The target is a phage tail assembly protein.

Target sequence: MGLAKELRARRKVEAREVNVPAWSDDDGPFKLYCRPITCYDLDRLQKKHPNFLSNTTIGAMVDLILMKALDESGDKIFAAADRIDLMGEETNVISDIANQMFAEIESVEALEGN

Starting binder sequence: SPPEAREVRELARELEAELRIFFPRYVEAFRRVAARHLPGGEPFDDAARQRFARKLAEEAGLSLIQLNMLLGRLREVARRRAARR

Modelled complex:
């Protein structure tokens, strides 16, 4: 169809793996996946948390995780009802997941294209 | 001077405690940057915080979003220190 639609489809395929050692089981560290954070994602976070970028709270990070965490199939792992359980996690576990979601590897080689 | 060195160490401890909560995977990069770049004898004002945050972002490879979040945390530490004086 259009270029913008095609680019969005490519973005969907580029989910990054996020390891969560604190949630490990017999099969190893828990893994979740996250597509790049978009302008739409930030707008949604800032509506709930008006100072998100300038004064991020743990609760805002929990809301990020609820919004962005995917399983290997690309389906959301958490529902809104899971917020209470995530709020019960240790702060460093939540913040480490959120940091992995915010950490984007800017490929210098990809930027150099030419 | 001993009082200035103590103030820098206290600042470093407060910053590390904050980073352990909000940026746990970057605490070691913080320690390296703090050893080289925390101001001694100077206020930890907005310009000093920006310089420090940029050095940490370079060392740790932080994104722009993470850099903004870091600046927010540094500002909060500075606010808490000012409130104690």
């Amino acid at each position: 169809m259009g270029l913008a639609k095609e680019l969005r489809a490519r973005r969907k395929v580029e989910a990054r793996e996020v390891n969560v050692p604190a949630w490990s089981d017999d099969d190893g560290p828990f893994k979740l996946y996250c597509r790049p954070i978009t302008c739409y994602d930030l707008d949604r976070l800032q509506k709930k948390h008006p100072n998100f970028l300038s004064n991020t709270t743990i609760g805002a990070m929990v809301d990020l995780i609820l919004m962005k965490a995917l399983d290997e199939s690309g389906d959301k792992i958490f529902a809104a009802a899971d917020r209470i359980d995530l709020m019960g996690e240790e702060t460093n576990v939540i913040s480490d997941i959120a940091n992995q979601m915010f950490a984007e590897i800017e490929s210098v080689e990809a930027l150099e294209g030419n | 001077s001993p009082p200035e060195a103590r103030e820098v160490r206290e600042l470093a401890r407060e910053l590390e405690a904050e980073l352990r909560i909000f940026f746990p995977r970057y605490v070691e990069a913080f320690r390296r940057v703090a050893a080289r770049h925390l101001p001694g004898g100077e206020p930890f004002d907005d310009a000093a915080r920006q310089r420090f945050a940029r050095k940490l972002a370079e060392e740790a490879g932080l994104s722009l979003i993470q850099l903004n979040m870091l600046l927010g945390r540094l500002r909060e530490v500075a606010r808490r220190r000012a409130a104690r004086r």

All structures and binding effects described here are computed predictions rather than measurements.

Q: Binder S63 hydrogen-bonds to the backbone of target F102, Q66 hydrogen-bonds to target N99 and rests on F102 and A103, and binder N68 grazes target L53. What does S63K+Q66V+N68I do?

A: The predicted effect is strongly negative, so the starting design remains the baseline. The mutant cannot be placed reliably on the target. Valine lacks glutamine's hydrogen-bonding amide, which may matter, though any of the mutations could contribute.

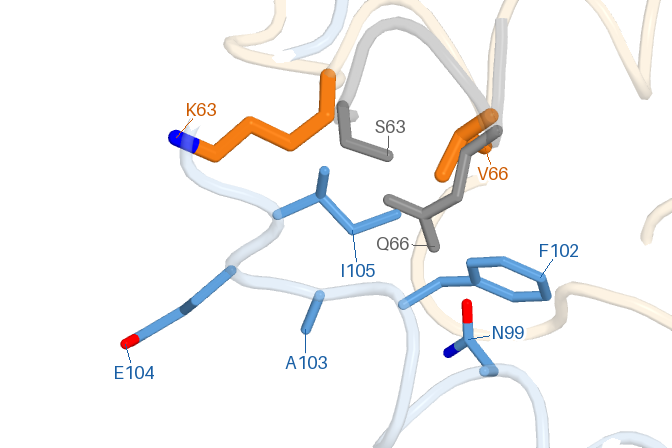
S63K and Q66V are shown with old side chains in gray, new ones in orange and target residues, including N99, F102 and A103, in blue. Only one of the repeated predictions is pictured each time, with dashes for its possible hydrogen bonds; only those that persist from model to model count as bonds in the text.

Q: Binder A60 has no consistent target contact, and N68 only brushes target L53. How does A60M+N68D fare?

A: Its predicted effect is large and negative. No dependable complex emerges, and the sparse original contacts do not explain the loss.

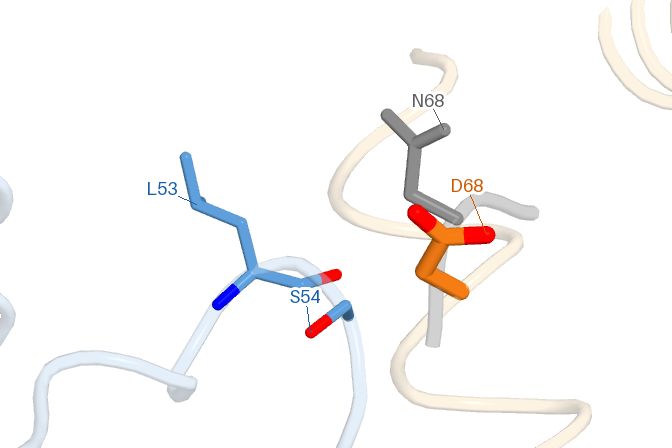
N68D is shown beside target L53 and S54.

Q: In a binder loop, F23 lies against target N99, and P24 against target N92 and D96. What follows from F23S+P24L?

A: A strongly negative effect is predicted, with no clear binding arrangement. Removing both an aromatic ring and a rigid proline may disturb the loop's shape.

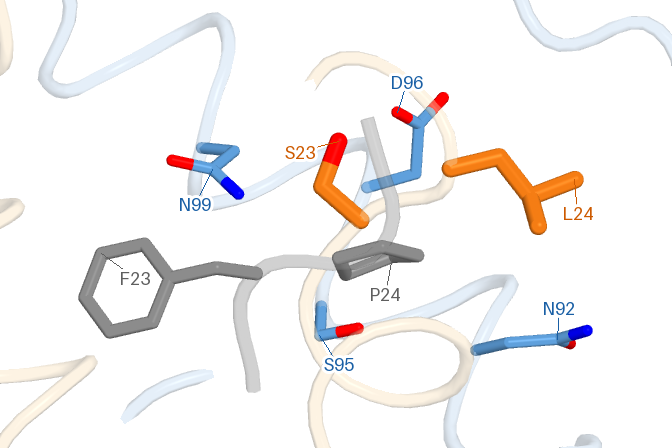
F23S and P24L appear with target N92, S95, D96 and N99.

Q: On the binder's fourth helix, I65 contacts target F102 and R73 hydrogen-bonds to target N55. What about I65L+R73F?

A: The predicted effect is sharply negative, and the mutant's placement is uncertain. Phenylalanine cannot replace arginine's hydrogen bond, a plausible cost, although leucine's different shape could also matter.

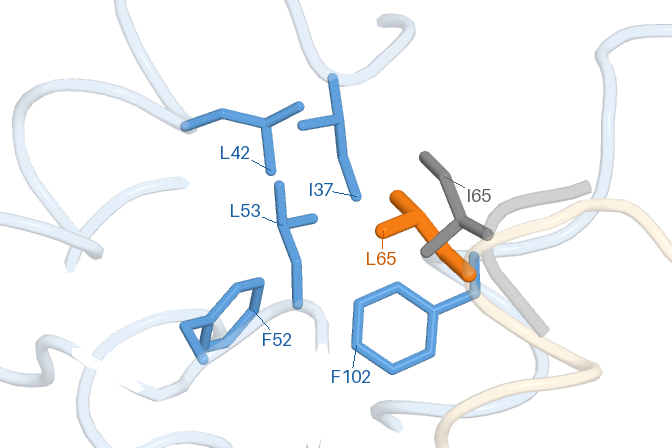
I65L is drawn among target I37, L42, F52, L53 and F102.

Q: Binder R20 skims target N92. Binder F22 sits against target T57 and I58, with a backbone hydrogen bond to N99, while binder S63 bonds to the backbone of target F102. How does R20K+F22Y+S63N compare with the baseline?

A: The predicted effect is negative, and the starting design stays. There is no trustworthy complex to inspect. Tyrosine's hydroxyl may be unwelcome near nonpolar target I58, but that mutation is not tested alone.

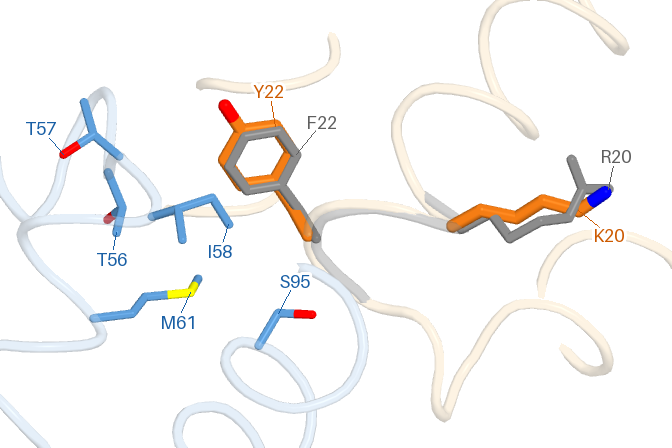
F22Y and R20K are shown with target T56, T57, I58, M61 and S95.

Q: Binder E59 and L67 make no lasting target contact, while R73 hydrogen-bonds to target N55. What does E59R+L67E+R73K do?

A: The predicted effect is positive, and this mutant becomes the baseline. K73 keeps the bond to target N55, rests against T56 and hydrogen-bonds to its backbone. Binder R59 and E67 find no steady partners. Elsewhere, binder F22 gains target T56 and M61, and binder I65 gains target I37. Binder P24 loses its packing, and Q66 loses a hydrogen bond to target N99. The shorter lysine may suit this polar target loop better, though the gain belongs to the three mutations together.

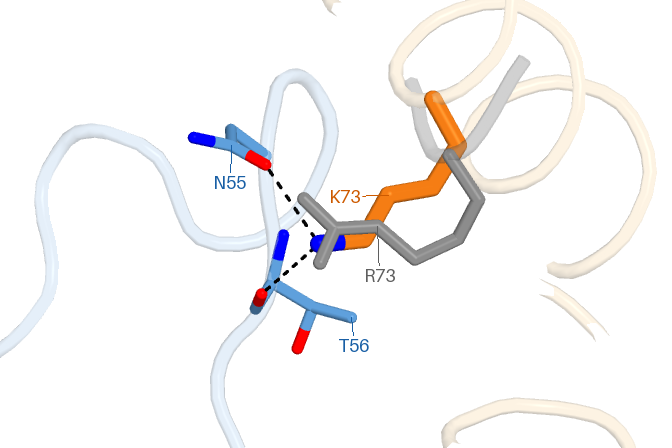
R73K appears beside target N55 and T56.

Q: Binder F22 now nestles against target T56, T57, I58 and M61. Binder Y26 leans on target N99, which binder F23 just reaches. What happens with F22E+F23P+Y26V?

A: A large negative effect is predicted, without a reliable bound structure. Putting a charge against target I58 and M61 is probably costly, and losing three aromatic rings may also unsettle the binder.

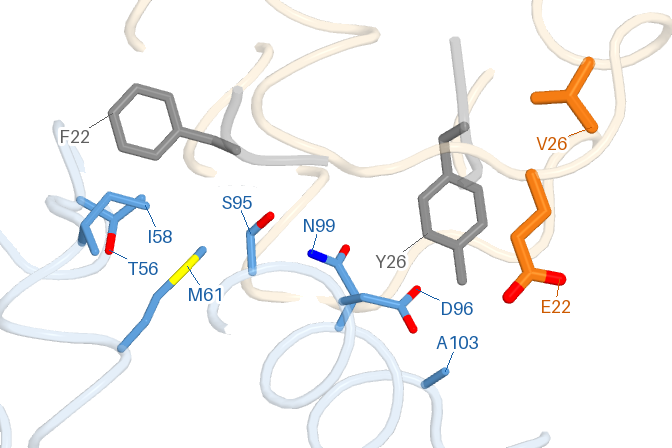
F22E and Y26V are overlaid on the earlier design's pose, near target I58, M61 and N99.

Q: Binder F23 lightly touches target N99, and Q66 rests on target F102. How does F23H+Q66Y fare?

A: The predicted effect is strongly negative, leaving the new contacts unknown. Tyrosine may be too bulky at binder position 66, or histidine too polar at 23.

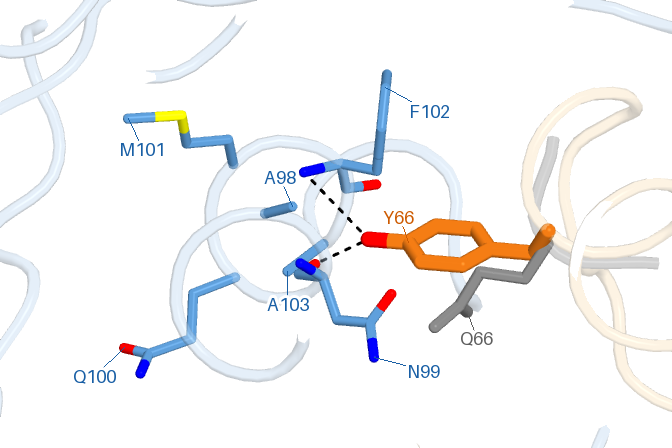
Q66Y is shown with target residues A98 through A103.

Q: Binder L64 has no regular target partner, and N68 grazes target L53. What follows from L64P+N68Y?

A: A positive effect is predicted, and both mutations join the baseline. Y68 settles against target L53, while P64 brushes target E104. Binder P24 regains target D96, and binder I65 loses target I37 and L42. The tyrosine ring plausibly covers the leucine better than asparagine does. Proline is probably tolerated because it sits at the start of the helix, where its missing backbone hydrogen matters little.

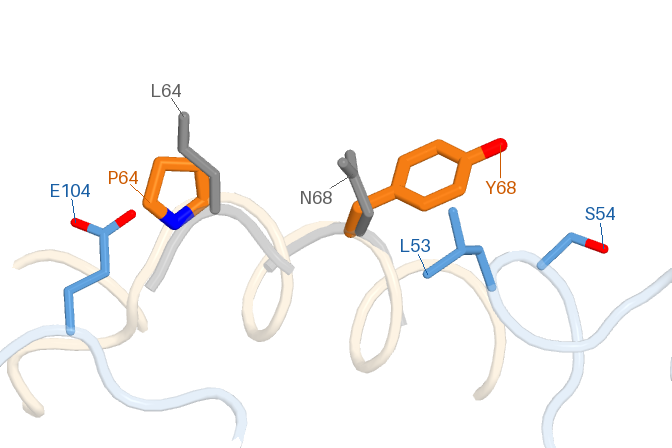
N68Y and L64P appear with target L53, S54 and E104.

Q: Binder F22 covers target T56, T57, I58 and M61; binder M69 meets target F52, L53, T56 and F102; and binder E76 hydrogen-bonds to target N55. What does F22M+M69I+E76M do?

A: Its predicted effect is heavily negative, and no convincing complex forms in the model. Hydrophobicity alone may not replace the shapes of F22 and M69, and M76 gives up a polar group.

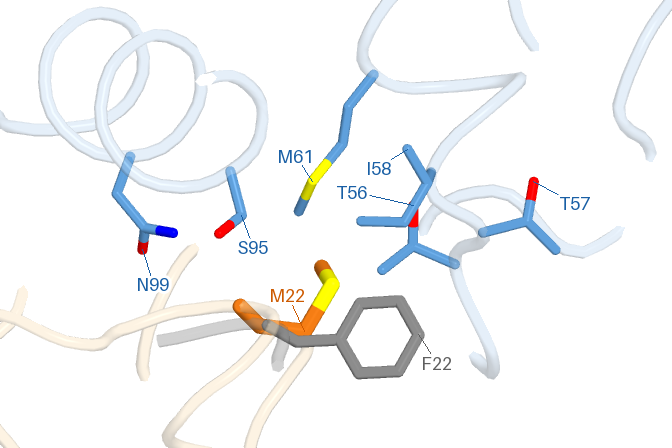
F22M is superimposed on the earlier design's pose, with target T56, T57, I58 and M61.

Q: In the current baseline, binder R59 touches target N114 and hydrogen-bonds to it through its own backbone, while A60 skims target L111 and N114. What about R59Q+A60G?

A: The predicted effect is roughly neutral, and the baseline is kept. Neither new residue holds a target contact, suggesting that these contacts with the target's tail contribute little.

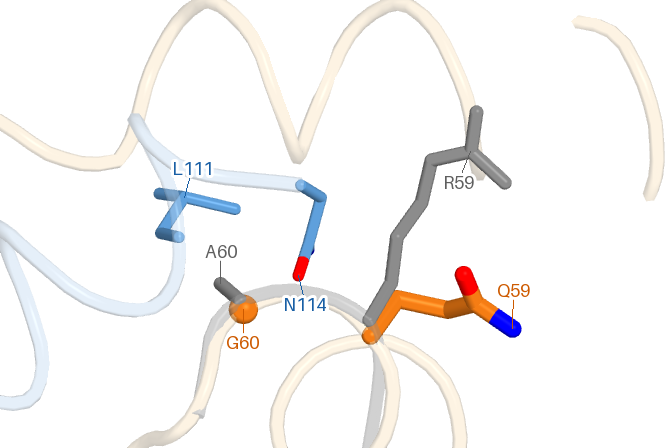
R59Q and A60G are drawn with target L111 and N114.

Q: Binder M69 lies among target F52, L53, T56 and F102. Binder K73 hydrogen-bonds to target N55 and T56, and binder E76 to target N55. How does M69L+K73Y+E76Y compare?

A: The predicted effect is strongly negative, with no well-defined placement. Two bulky rings may disrupt the hydrogen bonds around target N55, and branched leucine may fit less well than methionine.

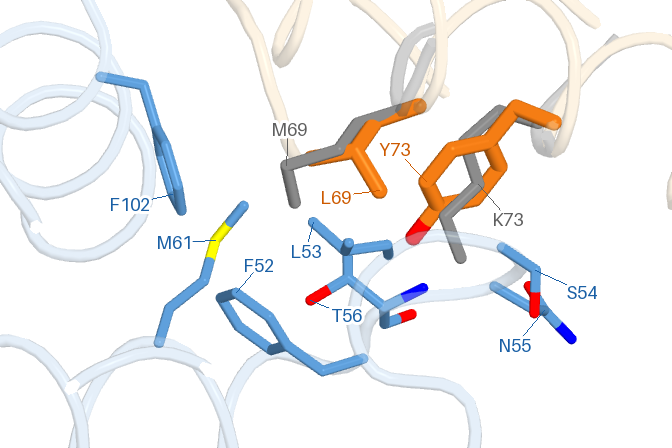
M69L and K73Y are laid onto the earlier design's pose, beside target F52, L53, N55, T56 and F102.

Q: Binder Q66 hydrogen-bonds to the backbone of target N99 and contacts F102 and A103. Binder Y68 rests on target L53. What happens with Q66E+Y68H?

A: A negative effect is predicted, so neither mutation is kept. H68 still meets target L53, but E66 retains only target F102. Binder R25 replaces F23 in packing against target N99. Glutamate cannot donate a hydrogen bond as glutamine does, which may contribute, as may its charge or histidine's smaller ring.

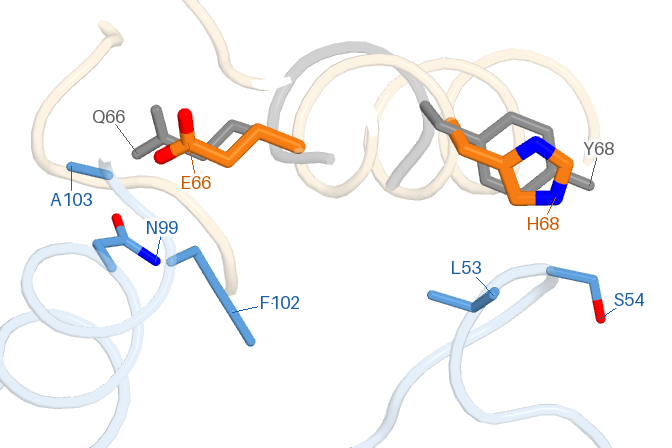
Q66E and Y68H appear with target L53, S54, N99, F102 and A103.

Q: Binder F23 lies against target N99, and A60 just reaches target L111 and N114. What does F23H+A60Q do?

A: The predicted effect is large and negative, and the binding geometry is unresolved. Both mutants containing F23H fare poorly, hinting that the loop prefers phenylalanine, though neither isolates it.

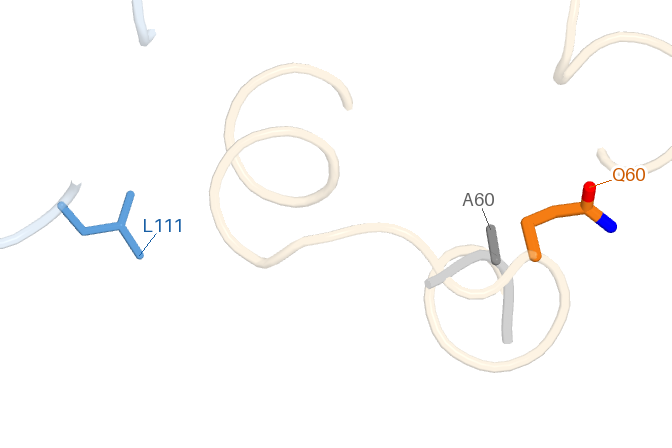
A60Q is shown beside target L111.

Q: Binder R59 and A60 lie by target N114, while binder M69 contacts target F52, L53, T56 and F102. How does R59E+A60E+M69F fare?

A: A sharply negative effect is predicted, with no reliable complex. Since R59Q+A60G changes little, crowding by the rigid F69 ring is a reasonable suspect, although the added negative charges could also hurt.

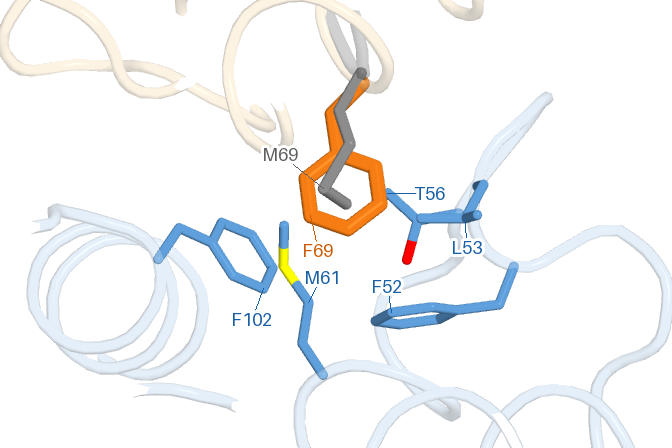
M69F is drawn among target F52, L53, T56, M61 and F102.

Q: Binder S63 hydrogen-bonds to the backbone of target F102 and touches E104. Binder L70 has no consistent target contact. What follows from S63N+L70I?

A: The predicted effect is positive, and both mutations are kept. N63 preserves the hydrogen bond but leaves target E104, and I70 stays off the interface. Binder F23 shifts from target N99 to F102, and binder Y68 adds target S54. Binder I65 loses target F102, and Q66 loses its bond to the backbone of target N99. These exchanges do not clearly explain the gain. The result does suggest that S63N was not by itself the problem in R20K+F22Y+S63N.

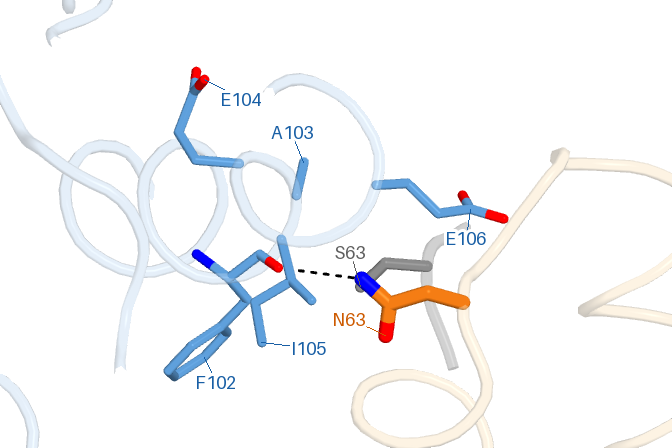
S63N appears with target residues F102 through E106.

The best design carries E59R+S63N+L64P+L67E+N68Y+L70I+R73K, with a strongly positive predicted effect relative to the start and a confidently modelled interface.

Final binder sequence: SPPEAREVRELARELEAELRIFFPRYVEAFRRVAARHLPGGEPFDDAARQRFARKLAERAGLNPIQEYMILGKLREVARRRAARR

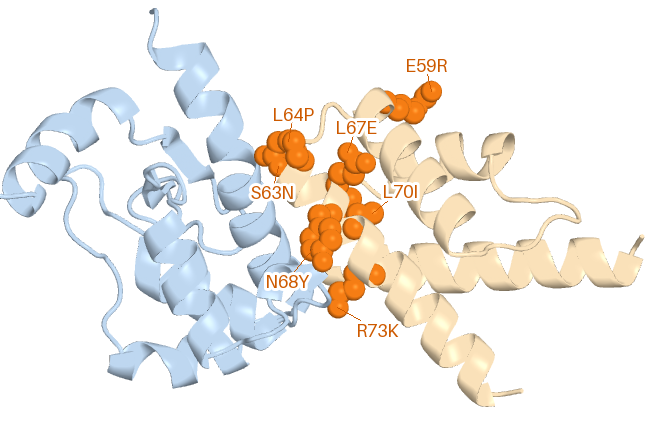
The whole final complex shows the target in pale blue and the binder in pale orange, with side chains that differ from the start as orange spheres.

For this target, the predictions favor two nonpolar anchors: binder F22 against target T56, T57, I58 and M61, and flexible binder M69 against target F52, L53, T56 and F102. Aromatic rings support them, with binder F23 on target F102 and binder Y68 on target L53 and S54.

Around these, the favored contacts are polar. Binder K73 and E76 hydrogen-bond to target N55, and a small polar residue at binder position 63 bonds to the backbone of target F102. Binder R25, never mutated here, forms a salt bridge with target D96. Glutamine remains preferred at binder position 66.

Because mutations always come in groups, single-position lessons are inferences. With that limit, the predictions argue against replacing binder F22 or F23, putting branched or aromatic side chains at 69, or trading the charged hydrogen-bonding residues at 73 and 76 for aromatic or nonpolar ones.